Q: What surface of the target does this nanobody cover?

A: A mostly helical face of the FAD assembly factor SdhE from Oceanospirillales, where hydrophobic side chains lie among acidic ones. All structures and binding effects here are computed, not measured.

Q: Here are the sequences, each numbered sequentially, with no antibody numbering scheme.

Target: MLELDVILIPFVEQAFDALSEDDKQRYEDLLAQEDTELFVWFMDRQIPEDADLARIVSMVLEHARTRKL

Starting nanobody: QVQLQESGGGLVQAGGSLRLSCAASGRAFLLQSMGWFRQAPGKEREFVAAVRLSDGSTYYADSVKGRFTISRDNAKNTVFLQMNSLKPEDTAVYYCAGSLLASSNADNFESAYWGKGTQVTVSS

What does Q32K in the binder's CDR1 do?

A: The starting nanobody cannot be placed reliably on the target, so Q32 has no known contacts. Predicted affinity decreases. The placement stays uncertain, leaving no structural explanation.

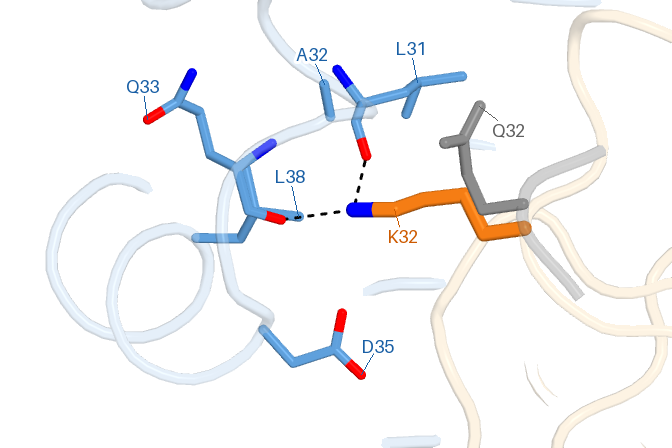
Q32K near target L31 and A32, with the old side chain gray, the new one orange and target residues blue. These views use one predicted model apiece and draw its polar contacts as dashes; a bond that most other predictions lack is treated as absent in the text.

Q: And L100M, in CDR3?

A: The partners of L100 are likewise unknown. This design is a poorer predicted binder than the start, again with no dependable structure to say why.

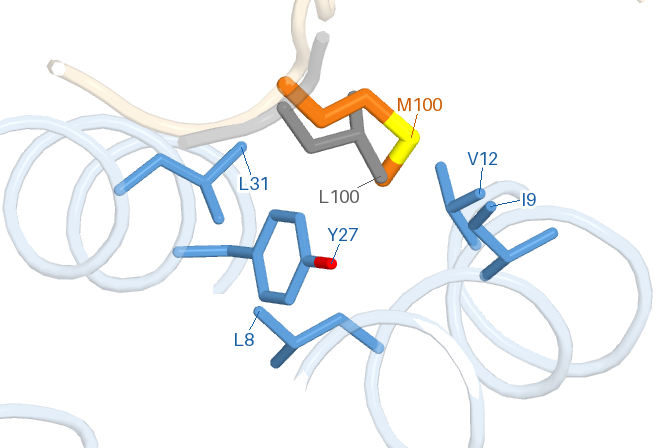
L100M with target L8, I9, V12 and L31.

Q: What about A102N, also in CDR3?

A: A102 has no assignable contacts either. Predicted affinity increases, making this the current lead. The nanobody now has a defined placement, with N102 resting against target A32 and hydrogen bonding to its backbone. The amide probably supplies an anchor that alanine cannot.

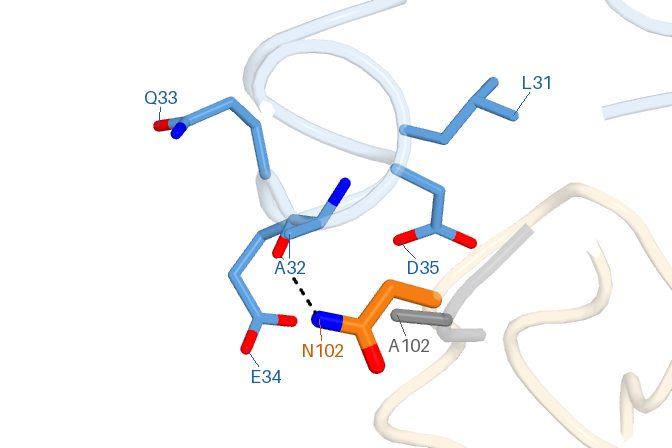
A102N with target A32, Q33, E34 and D35.

Q: How does adding R27K in CDR1 fare?

A: R27 forms a salt bridge with target D17. Predicted binding is improved, and the substitution is kept. K27 retains the bridge, touches target V12 and F16, and hydrogen bonds to the V12 backbone. The slimmer lysine seems to fit better while supplying the same charge.

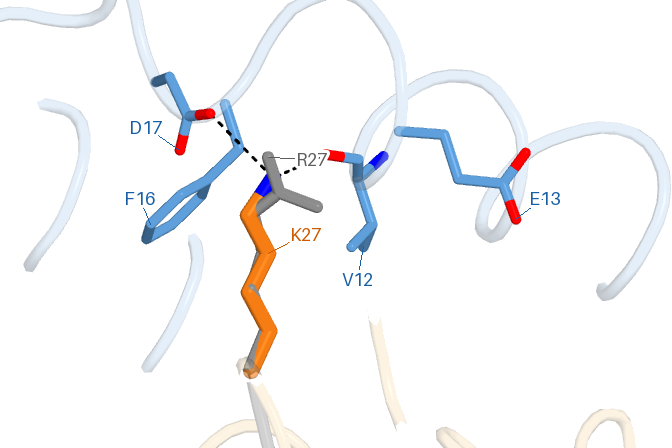
R27K with target V12, F16 and D17.

Q: And S104D, in CDR3?

A: S104 only grazes target E34 and D35. Predicted affinity is lower than for the current lead. D104 finds no lasting partner, and binder L101 loses target M1. The acidic neighbors may repel the added negative charge.

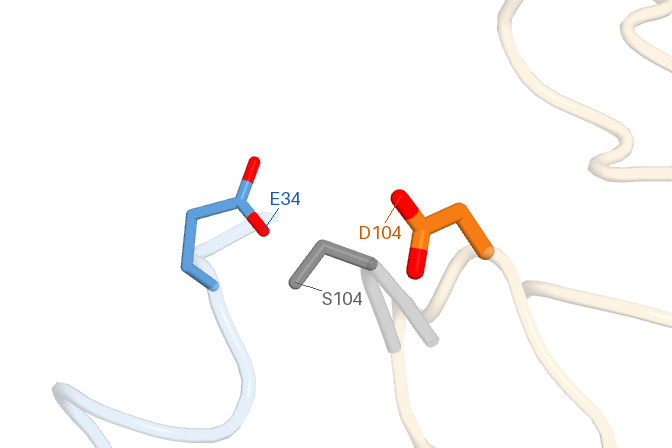
S104D with target E34.

Q: What happens with Q32R?

A: In the current lead, Q32 lies against target L31. Predicted binding is reduced. Arginine keeps that contact, but binder N102 rearranges its hydrogen bonds and stops packing against target A32, while binder L101 loses target M1. The larger side chain may disturb CDR3.

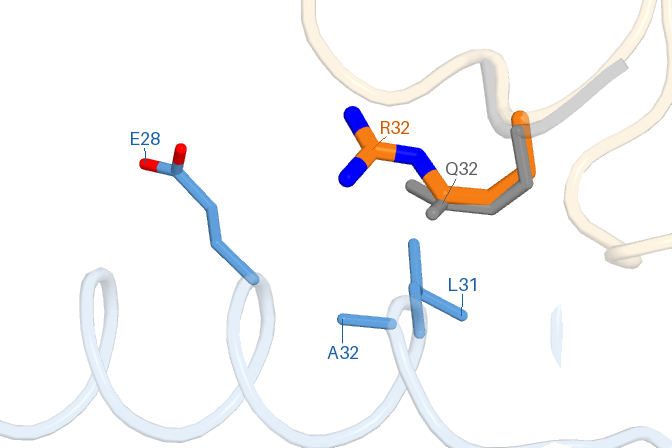
Q32R with target E28, L31 and A32.

Q: What about R52Y, in CDR2?

A: R52 makes a salt bridge with target E34. Predicted affinity decreases sharply. Tyrosine makes no consistent contact, and binder N102 loses its packing with target A32 and its backbone bond to D35. The charge pair probably also steadies CDR3.

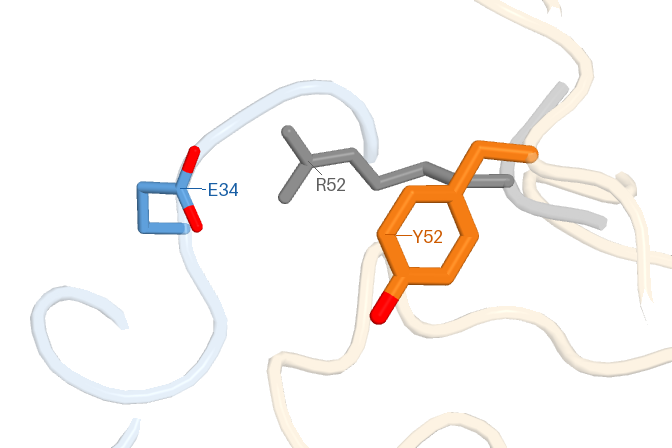
R52Y with target E34.

Q: And L101F, in CDR3?

A: L101 sits against target M1 and L4. The design is a much poorer predicted binder. Phenylalanine touches target L4, D5, L8 and L38 but leaves M1. Broader contact need not mean better fit, and the ring may be the wrong shape here.

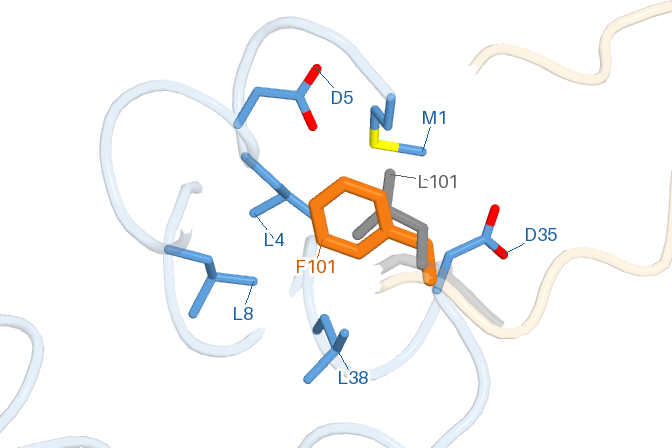
L101F with target M1, L4, D5, L8 and L38.

Q: What does E110G in CDR3 do?

A: E110 touches target M1 and hydrogen bonds to the backbone of M1 and L2, but lies near the negatively charged D5. Predicted affinity is higher, and this becomes the current lead. Glycine merely brushes M1 and D5, while binder S111 gains a hydrogen bond to D5 and binder Q1 leaves target E13. Relief of charge repulsion likely outweighs the lost contacts.

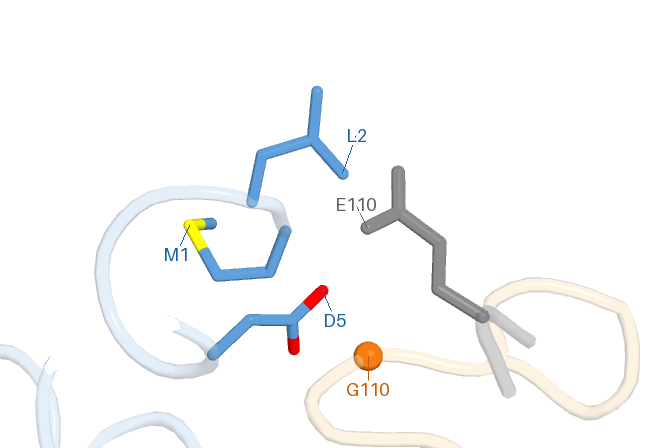
E110G with target M1, L2 and D5.

Q: How about Q32F?

A: Q32 still touches target L31. Predicted binding is greatly reduced, and the nanobody can no longer be placed reliably. Lysine, arginine and phenylalanine are all larger than glutamine, so room may be limited.

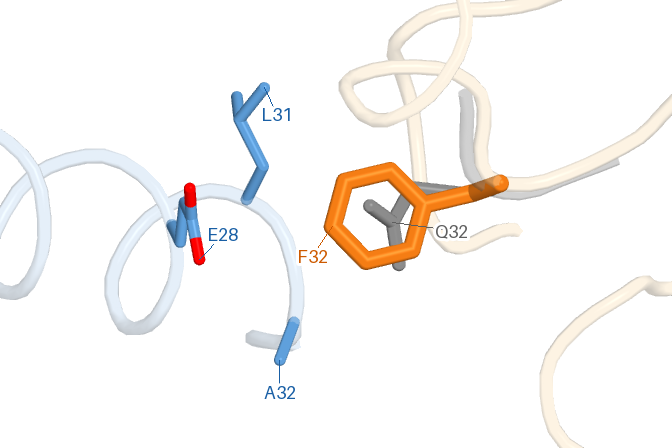
Q32F with target E28, L31 and A32.

Q: And L100I?

A: L100 now nestles among target L8, I9, V12 and L31. Predicted affinity decreases. Isoleucine misses V12, binder L101 loses a contact with target D35, and binder S111 loses its bond to target D5. Branching nearer the backbone seems to suit this patch less well.

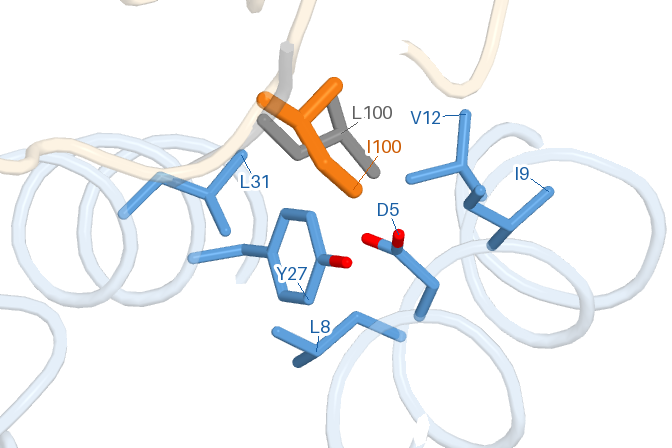
L100I with target L8, I9, V12 and L31.

Q: What comes of L30N, in CDR1?

A: L30 contacts target V12, F16, Y27, E28 and L31. Predicted affinity is far lower, and no trustworthy placement remains. A polar amide is probably a poor substitute on this largely hydrophobic patch.

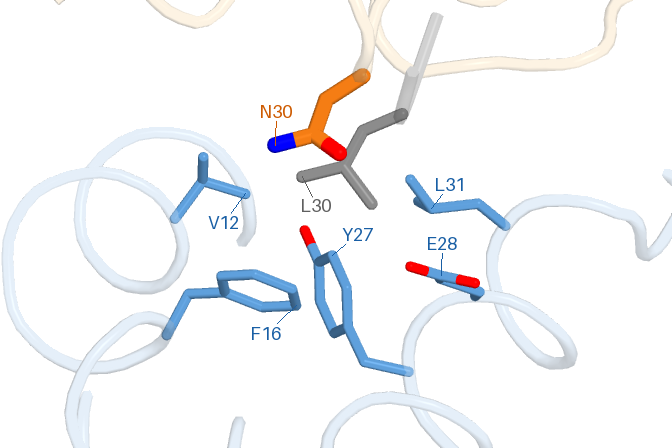
L30N with target V12, F16, Y27, E28 and L31.

Q: What about A106P, in CDR3?

A: A106 has no regular contact with the target. The design is a better predicted binder and becomes the current lead. Proline makes no regular contact either. Binder K27 recovers its bond to the target V12 backbone, which had lapsed, while binder L101 loses target D35 and binder S111 its bond to target D5. These shifts do not explain the gain, though proline may stiffen the loop.

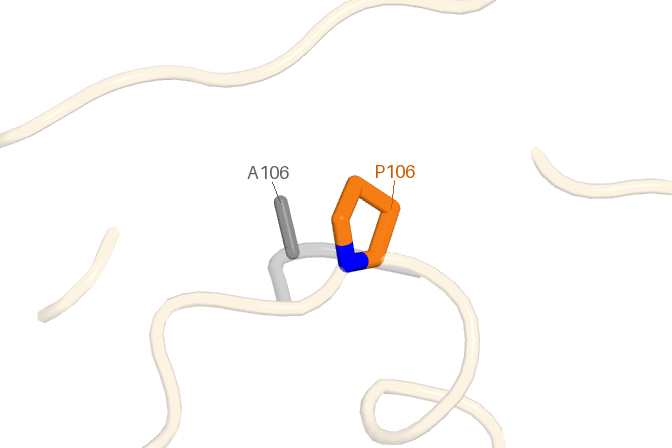
A106P, with no target residue close enough to be drawn.

Q: And L30F?

A: L30 still spans target V12, F16, Y27, E28 and L31. Predicted affinity decreases steeply. Phenylalanine keeps all but E28. Together with L30N, this suggests that the site needs leucine's size and shape as well as its hydrophobicity.

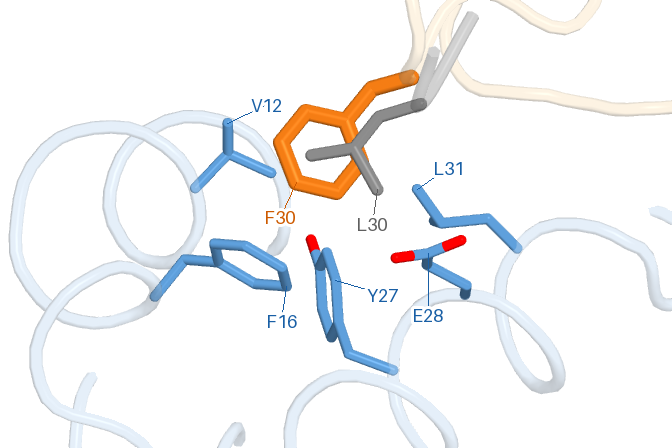
L30F with target V12, F16, Y27, E28 and L31.

Q: How does L101V fare?

A: L101 touches target M1 and L4. Predicted binding is reduced. Valine keeps L4 and picks up target D35 but, like phenylalanine, loses M1, so reaching that methionine may matter.

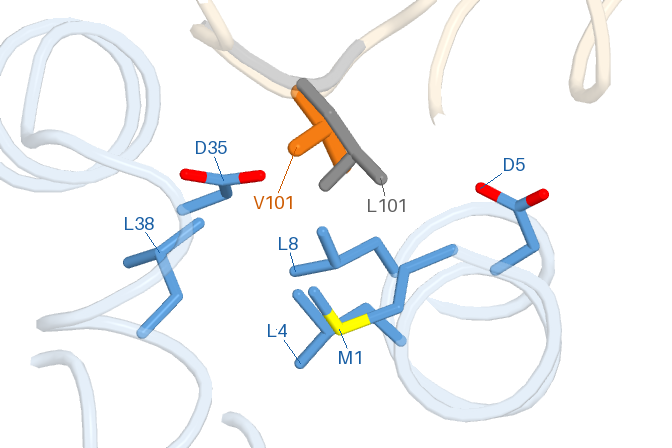
L101V with target M1, L4 and D35.

Q: What does L100M do in the current lead?

A: L100 contacts target L8, I9, V12 and L31. Predicted affinity is much lower. Methionine misses I9, binder L30 loses target F16 and E28, and binder K27 loses its bond to target V12. A changed shape here apparently unsettles CDR1 too.

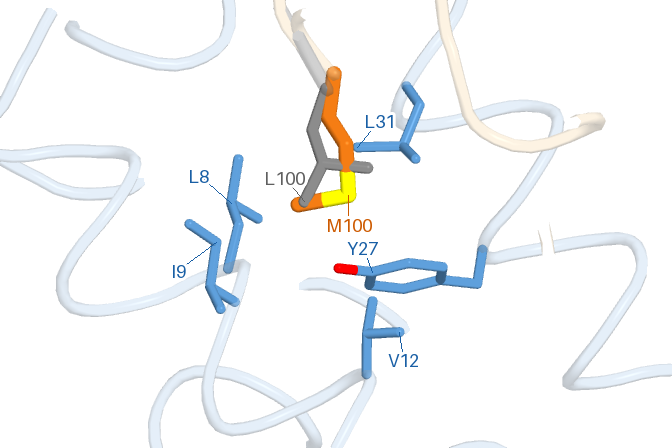
L100M with target L8, I9, V12 and L31.

Q: And N102Y?

A: N102 lies against target A32, hydrogen bonds to its backbone, and shares a backbone-to-backbone bond with target D35. This design is a far poorer predicted binder. Tyrosine keeps the D35 bond but trades A32 for target E34. Binder R52 loses its bridge to E34, binder N108 its bond to D35, and binder K27 swaps its bond to target V12 for packing. The ring probably crowds the polar network around E34.

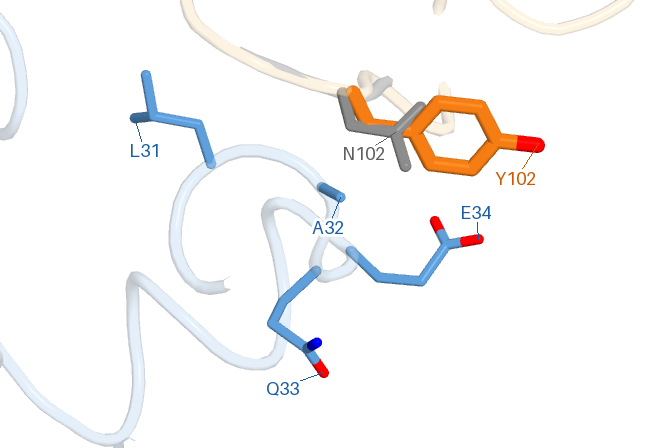
N102Y with target A32, Q33 and E34.

Q: Which design is best overall?

A: R27K+A102N+A106P+E110G is a far better predicted binder than the start, with a moderately confident modelled interface.

Final nanobody: QVQLQESGGGLVQAGGSLRLSCAASGKAFLLQSMGWFRQAPGKEREFVAAVRLSDGSTYYADSVKGRFTISRDNAKNTVFLQMNSLKPEDTAVYYCAGSLLNSSNPDNFGSAYWGKGTQVTVSS

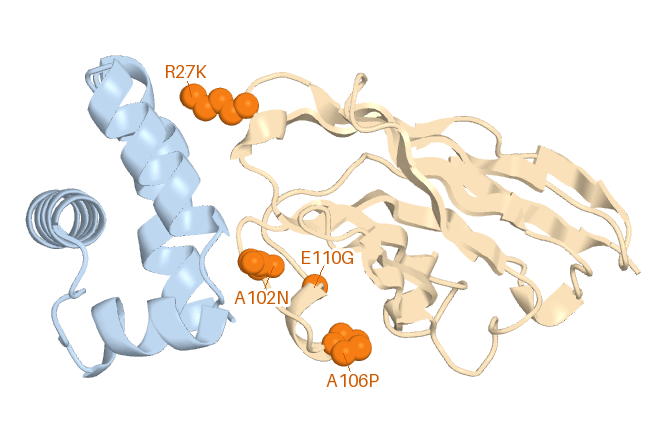
The whole final complex, with the target pale blue, the binder pale orange and the side chains that differ from the start as orange spheres.

Q: What does this target want from a binder?

A: The predictions favor leucines at binder positions 30, 100 and 101, covering the hydrophobic surface that includes target M1, L4, L8, I9, V12, F16 and L31. Around them, they favor K27 and R52 paired with target D17 and E34, glutamine at 32, and asparagine at 102 bonding to the target backbone. Glycine at 110 and proline at 106 help predicted binding with little or no direct contact.

They disfavor acidic side chains at binder positions 104 and 110, near the target's own acids, larger residues at 32, and the aromatic replacements tried at 30, 52, 101 and 102. Even conservative substitutions at L100 and L101 lower predicted affinity, so shape appears to matter alongside hydrophobicity.